Scientist: The target is a MazF toxin protein from Methanoplanus, possibly just one domain of it, and the binder is a nanobody.

Target sequence: MPAYRKGDVVLATVGMNGRWPDKVRPAVIIRDSGGKDVELCPVTSRIPNSGNFIPVELYDFESGGLDMFSESYILLSEKRTIKKREIVCRKGRLSKEFILEITAAFSS

Starting nanobody: QVQLVESGGGLVQPGRSLRLSCAASGYDFGSIDMAWYRQAPGKQRELVASIFAGRRTAYADSVKGRFTISRDNGKNTVYLQMNSLKPEDTAVYYCNVPTTNYWGQGTQVTVSS

Predicted structure:
Amino acid sequence: MPAYRKGDVVLATVGMNGRWPDKVRPAVIIRDSGGKDVELCPVTSRIPNSGNFIPVELYDFESGGLDMFSESYILLSEKRTIKKREIVCRKGRLSKEFILEITAAFSS
Amino acid sequence: QVQLVESGGGLVQPGRSLRLSCAASGYDFGSIDMAWYRQAPGKQRELVASIFAGRRTAYADSVKGRFTISRDNGKNTVYLQMNSLKPEDTAVYYCNVPTTNYWGQGTQVTVSS
Repeated sequence: MPAYRKGDVVLATVGMNGRWPDKVRPAVIIRDSGGKDVELCPVTSRIPNSGNFIPVELYDFESGGLDMFSESYILLSEKRTIKKREIVCRKGRLSKEFILEITAAFSS
Repeated sequence: QVQLVESGGGLVQPGRSLRLSCAASGYDFGSIDMAWYRQAPGKQRELVASIFAGRRTAYADSVKGRFTISRDNGKNTVYLQMNSLKPEDTAVYYCNVPTTNYWGQGTQVTVSS
């Protein structure tokens, strides 16, 4: 089974707000406990009107990145558990500094 | 108990500028996220700008390049500098602490020729 670390950025099949159909979109890995499941937060190009989020820029990646033509937002309020099989590929990894910012943002 | 007081609204002509202030009390200001929202008559309240406890900011597409959010932790105040105002910016502007859902009473901004 592949192992992921907090701050890995992937493409995965995931929905948002429960009202939108699942589709392949960027996501940030939050936790991998070693099993078949992984916790992640979706990334969207549209600023959310409510809920907890944090913007991400290309300079926040220590390796790789997303092909971003617009600003992107990590939806912290949309954290969910998915099967690792739903992950299509790895796209990059966020910087250590930004991972600390994300961790602090969960600690309301 | 947190209290938020908005000020700086008014009536201005299109193309002019206003600076809104949100004074906070009863809170450790430097460790929180703050946001400005606006609501026009008959419309849903919408996010305008956010400033995070670090220095990261986010803006609605409709205001990018025209509005700037900033904070002065020494004065426990968040600002919204609004340049190149348009009639579409007419609304009541509210400041908010997103994590606690505390809201101010709002300040009216009217952009009209």

Where does the nanobody sit?

Colleague: The structures are models, and each effect on binding is a computed judgement of the modelled interface rather than a measurement. Numbering runs sequentially along each chain, not by an antibody scheme.

The site centres on the target's strand residues F53, I54 and P55, with neighbouring loops and helices. In the binder's CDR2, F52 lies against all three and A58 against F53. Binder R56 rests on target I54, P55 and F98 and forms salt bridges with D60 and E101. From the framework, L47 meets target I47 and F53, R45 and L47 make backbone hydrogen bonds to target N49, and K64 pairs with target E71.

Scientist: Each trial swaps binder residues in the incumbent, the best design so far. The first combines F52→V and T57→M. F52 covers the target strand, while T57 only grazes P55. What happens?

Colleague: The pair is predicted to be deleterious, and the nanobody has no reliable pose. Valine may cover too little of the strand, but the two swaps can't be separated.

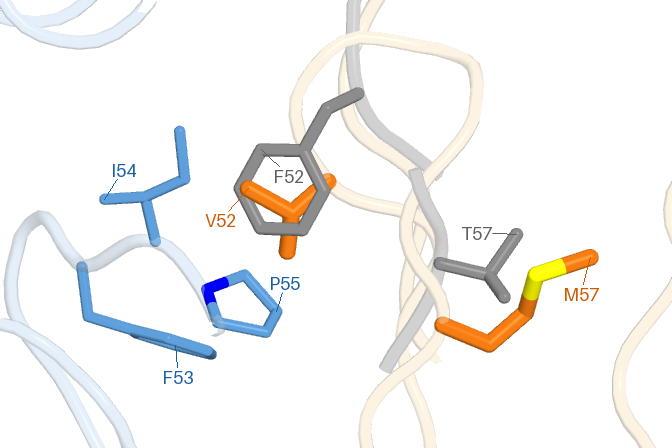
Binder swaps F52→V and T57→M with target F53, I54 and P55, with old side chains in gray, new ones in orange and target residues in blue. Each close-up shows one of several predicted models, with close polar atoms joined by dashes; a bond that most other predictions lack is treated as absent in the text.

Scientist: What about A58→W alone? The alanine touches target F53.

Colleague: It is predicted to be deleterious, leaving no dependable placement. Tryptophan's rigid double ring is probably more than this space can hold.

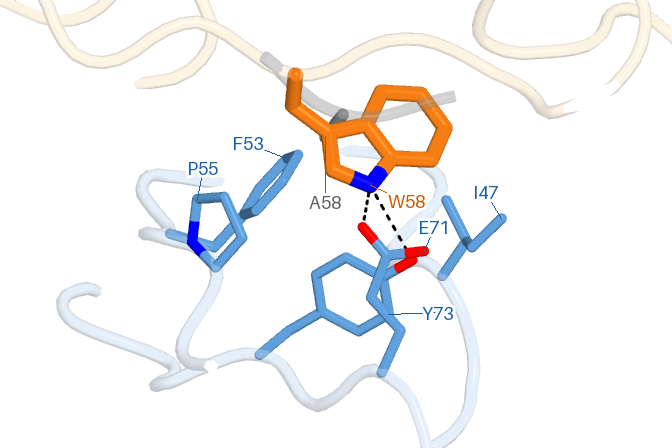
Binder A58→W among target I47, F53, P55, E71 and Y73.

Scientist: Next are S50→I and T57→F, where the old residues just brush target F53 and P55, respectively.

Colleague: Together they are predicted to be neutral, so the incumbent stays. I50 settles against target F53, while F57 still hardly reaches P55. Binder Y37 and R56 gain hydrogen bonds to the backbones of target N49 and P55, but binder F52 loses target I54. The gains and the loss may cancel.

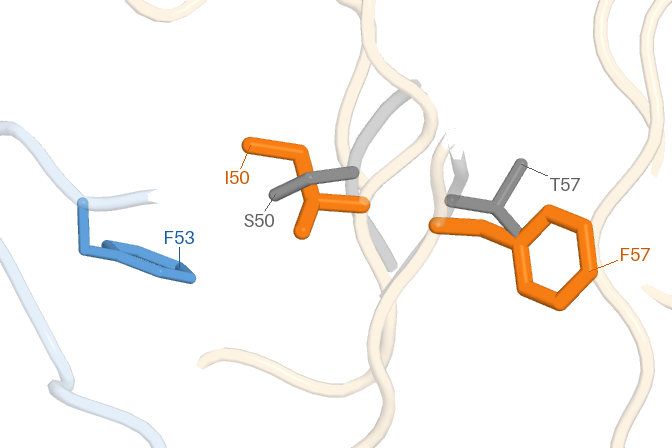
Binder S50→I and T57→F with target F53.

Scientist: And F52→W with A58→I? Both original residues lean on target F53.

Colleague: That combination is predicted to be deleterious, with no trustworthy pose. Enlarging two side chains around the same target ring could crowd it, though either swap might be responsible.

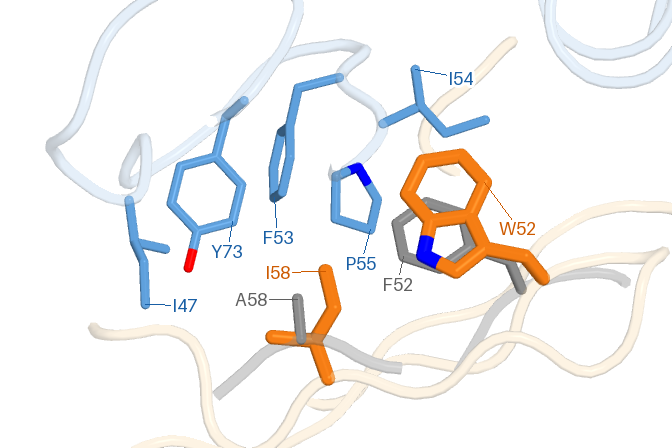
Binder F52→W and A58→I beside target I47, F53, I54, P55 and Y73.

Scientist: Suppose F52→W comes with S50→F instead, replacing the ring on the strand and the serine at the edge of target F53.

Colleague: The predicted effect is deleterious, and the docking is uncertain. Tryptophan at 52 is common to this trial and the previous one, which makes it a suspect, but it isn't tested alone.

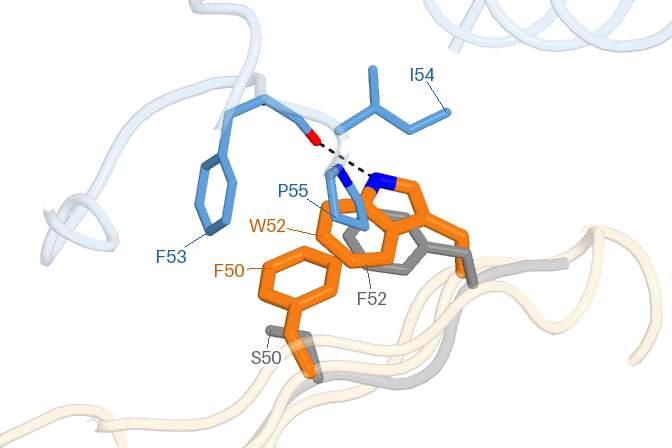
Binder F52→W and S50→F against target F53, I54 and P55.

Scientist: How does R56→Y fare? The arginine lies across target I54, P55 and F98 and pairs with D60 and E101.

Colleague: It is predicted to be deleterious, and no convincing pose emerges. Tyrosine offers a surface for packing but no positive charge, so losing the salt bridges is a likely cause.

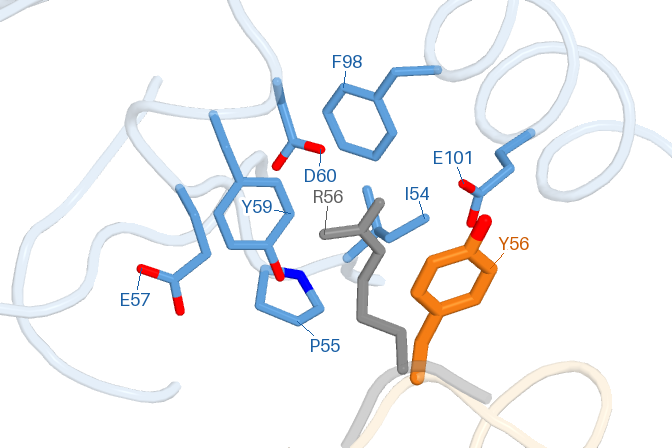
Binder R56→Y, overlaid on the earlier design's pose, with target residues including D60, F98 and E101.

Scientist: Then R56→L, an aliphatic side chain in place of that same packing and charge pairing?

Colleague: Leucine too is predicted to be deleterious, without a settled placement. It could mimic arginine's hydrocarbon stem, but it is shorter and has nothing to offer the two acidic groups.

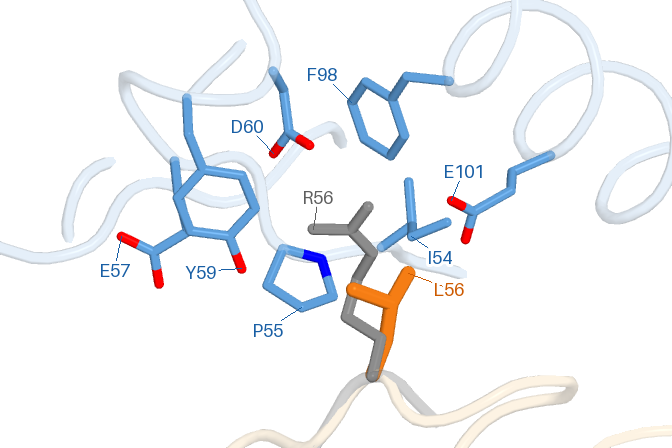
Binder R56→L, placed on the earlier design's pose, near target I54, P55, D60, F98 and E101.

Scientist: Take S50→Y with A58→G. The serine skims target F53 and the alanine sits against it.

Colleague: The prediction is deleterious, with no clear pose. Glycine removes a methyl contact and loosens the backbone, while tyrosine adds considerable bulk. Either could matter.

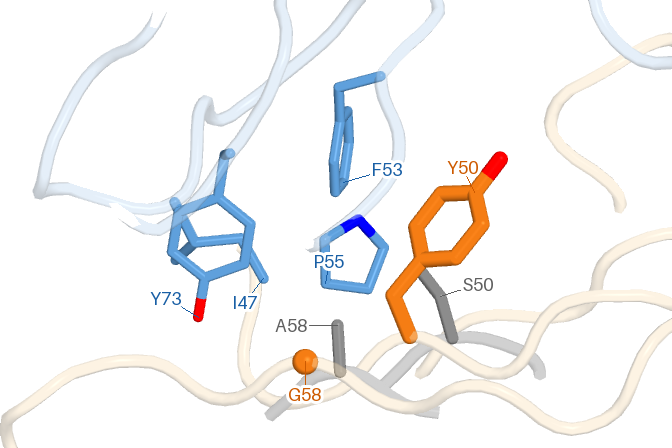
Binder A58→G and S50→Y with target I47, F53, P55 and Y73.

Scientist: What if R56→Y is joined by T57→L, changing both the salt-bridging arginine and its neighbour at the fringe of target P55?

Colleague: They are predicted to be deleterious, and the pose stays unresolved. The tyrosine swap does that alone, so leucine evidently doesn't compensate.

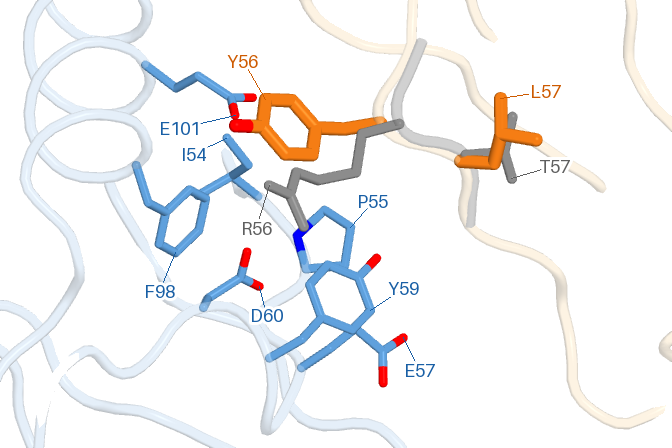
Binder R56→Y and T57→L, overlaid on the earlier design's pose, with target residues including P55, D60 and E101.

Scientist: And R56→A, trimming the side chain that reaches target F98, D60 and E101 to a methyl?

Colleague: That is also predicted to be deleterious, with no reliable docking. Aromatic, aliphatic and small replacements all fare worse, which suggests the site wants arginine's combination of reach and charge.

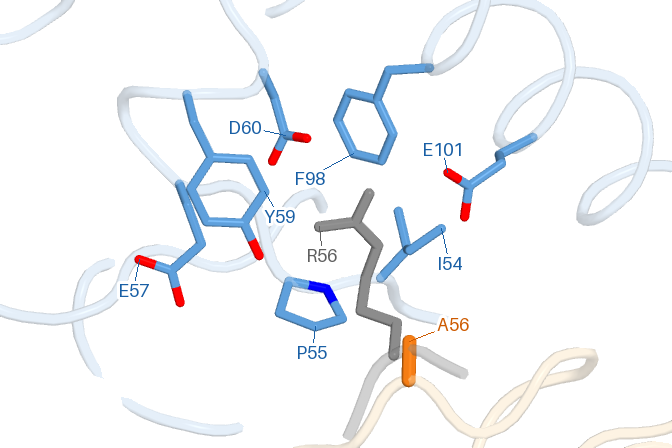
Binder R56→A, set on the earlier design's pose, facing target I54, P55, D60, F98 and E101.

Scientist: Now S50→T and A58→Q, at the two small residues flanking target F53.

Colleague: The pair is predicted to be deleterious, and the model finds no firm placement. Glutamine's polar amide may suit this hydrophobic surface poorly, though the threonine could contribute.

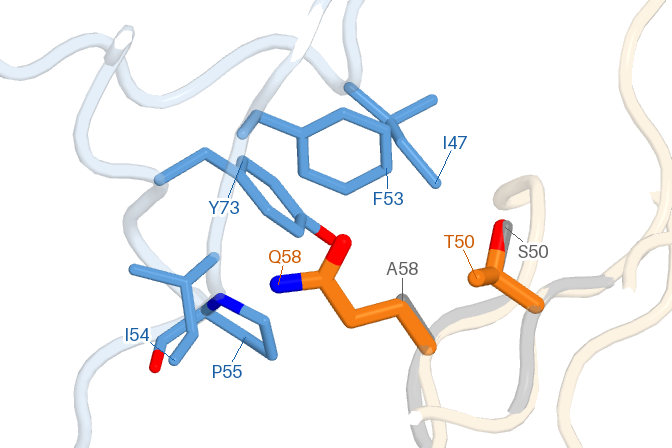
Binder A58→Q and S50→T, laid over the earlier design's pose, with target I47, F53, I54, P55 and Y73.

Scientist: What about A53→T with T57→L? Binder A53 has no consistent target contact, and T57 only a glancing one with P55.

Colleague: These are predicted to be deleterious, leaving the pose in doubt. The contacts don't explain it, though the shape of CDR2 might be affected.

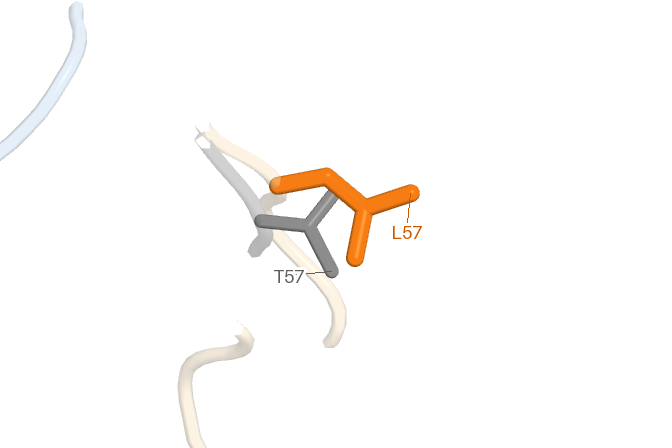
Binder T57→L, with no target residue near enough to be drawn.

Scientist: Y59→V changes a binder residue that lightly touches target I47 and Y73. Does it matter?

Colleague: It is predicted to be neutral, and the starting design remains the incumbent. Valine keeps both faint contacts, and binder L47 picks up packing against target N49. The ring at 59 seems to add little to the interface.

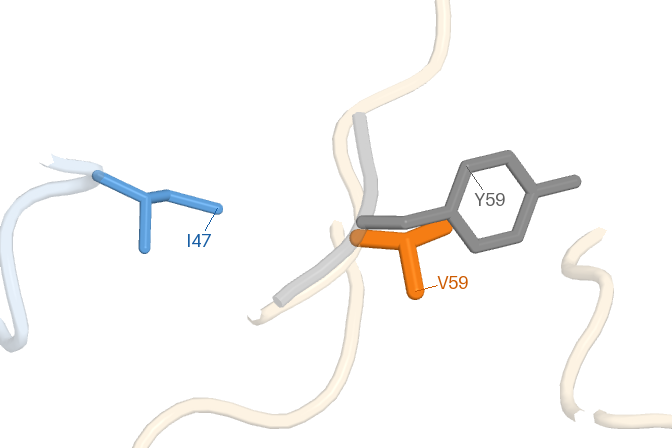
Binder Y59→V near target I47.

Scientist: Then S50→N and A58→S, again where serine brushes target F53 and alanine rests on it?

Colleague: A deleterious effect is predicted, with no credible pose. Both new side chains are polar and may be costly to bury beside a phenyl ring, but their shares are unknown.

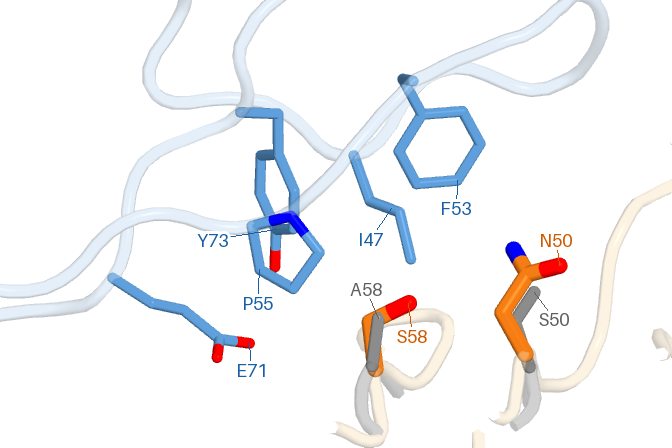
Binder A58→S and S50→N with target I47, F53, P55, E71 and Y73.

Scientist: Next come F52→Y and G54→F. F52 lies along target F53, I54 and P55, and the glycine makes no steady contact.

Colleague: This pair is predicted to be beneficial and becomes the incumbent. Y52 keeps the packing and adds a hydrogen bond to the backbone of target F53. Binder F54 reaches target E101 and A104 on a helix. Binder D33 and T99 also gain hydrogen bonds to target S108. An added polar anchor and broader coverage could both help, and this trial can't divide the credit.

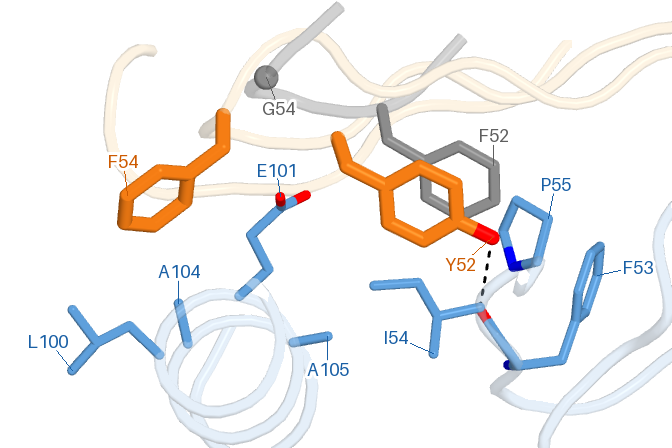
Binder F52→Y and G54→F with target residues including F53, I54, P55, E101 and A104.

Scientist: With both carried forward, what does A58→L do? In this incumbent the alanine touches target P55.

Colleague: It is predicted to be strongly beneficial, making this the new incumbent. L58 nestles against target I47, F53, P55 and Y73. Binder Y37 gains packing on target N49 and S50, and binder P98 on target N52, although binder L47 loses its backbone hydrogen bond to N49.

Leucine probably fills a hydrophobic hollow that alanine leaves partly empty and tryptophan overfills. The earlier isoleucine came with F52→W and in a different background, so it isn't a clean comparison.

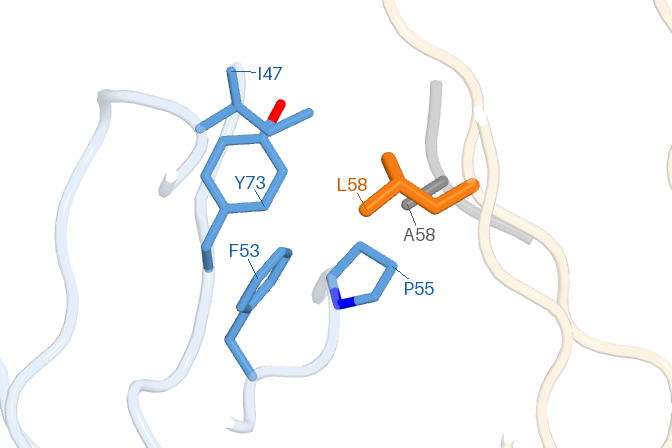
Binder A58→L among target I47, F53, P55 and Y73.

Scientist: Keeping that leucine, what about T99→I in CDR3? The threonine sits against S108, the target's terminal residue.

Colleague: The swap is predicted to be strongly deleterious, so T99 stays. Isoleucine packs against target F106 instead of S108. The polar chain end may favor a small side chain with a hydroxyl, and the new hydrophobic contact apparently doesn't make up for it.

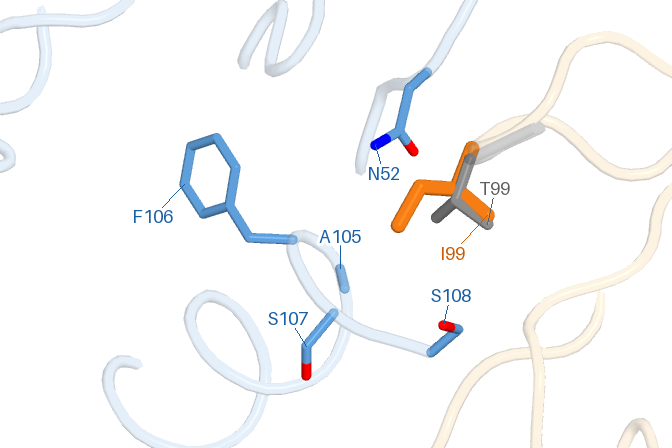
Binder T99→I with target N52, A105, F106, S107 and S108.

Scientist: And Y52→F? The tyrosine covers target F53, I54 and P55 and hydrogen-bonds to the F53 backbone.

Colleague: Reverting it is predicted to be strongly deleterious. Phenylalanine keeps target I54 and P55 but loses both the bond and the packing with F53, and binder Y37 comes away from target S50. Only a hydroxyl is removed, so that group appears to hold the ring in place in this design. The contribution of G54→F alone remains unknown.

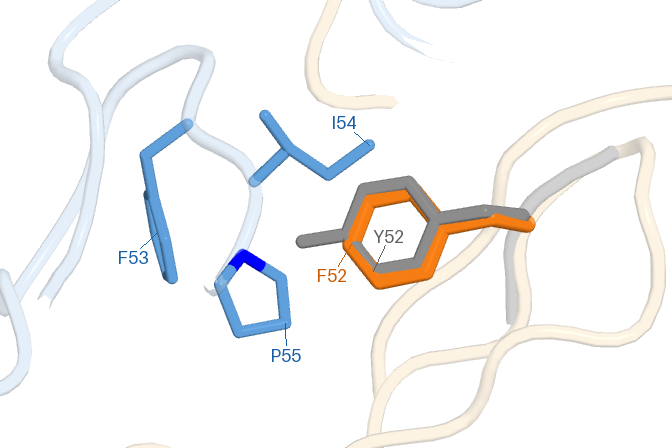
Binder Y52→F against target F53, I54 and P55.

Scientist: So which design comes out best?

Colleague: The one carrying F52→Y, G54→F and A58→L. It is predicted to be far better than the start, though confidence in its modelled interface is only moderate.

Final nanobody: QVQLVESGGGLVQPGRSLRLSCAASGYDFGSIDMAWYRQAPGKQRELVASIYAFRRTLYADSVKGRFTISRDNGKNTVYLQMNSLKPEDTAVYYCNVPTTNYWGQGTQVTVSS

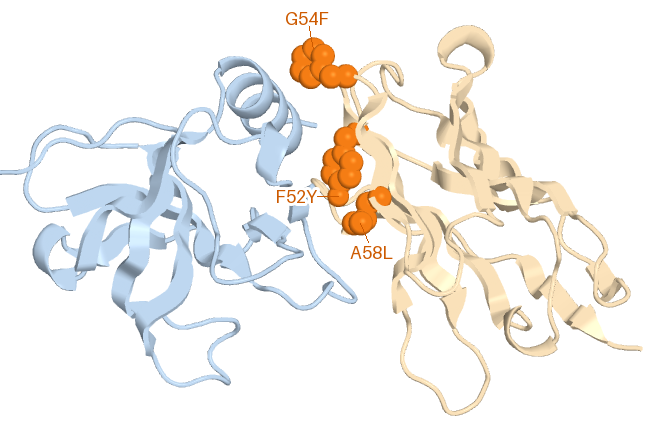
The whole final complex, with the target in pale blue, the binder in pale orange and side chains that differ from the start as orange spheres.

Scientist: What does this target want from a binder?

Colleague: The predictions favor a CDR2 that covers the target's strand from F53 to P55. Binder position 52 wants tyrosine, with a ring for packing and a hydroxyl for the target backbone. Position 56 wants arginine, long enough to lie across the hydrophobic surface and charged to meet target D60 and E101. Position 58 wants a medium-sized aliphatic side chain, leucine among those tried, between target I47, F53, P55 and Y73.

Around that core, the predictions favor threonine at binder 99 beside target S108. Binder F54 rests on target E101, though its own value is untested, while binder Y37, L47 and P98 pack along the target's loop and strand from I47 to F53. Binder D61 lies near target E71, a possible repulsion that no trial addresses.

The swaps to avoid are uncharged replacements at 56, tryptophan at 58, isoleucine at 99 and loss of the hydroxyl at 52. Valine or tryptophan at 52 and polar residues at 58 also look unfavorable, but only on evidence from paired swaps. The changes tried at 50, 57 and 59 bring no predicted gain.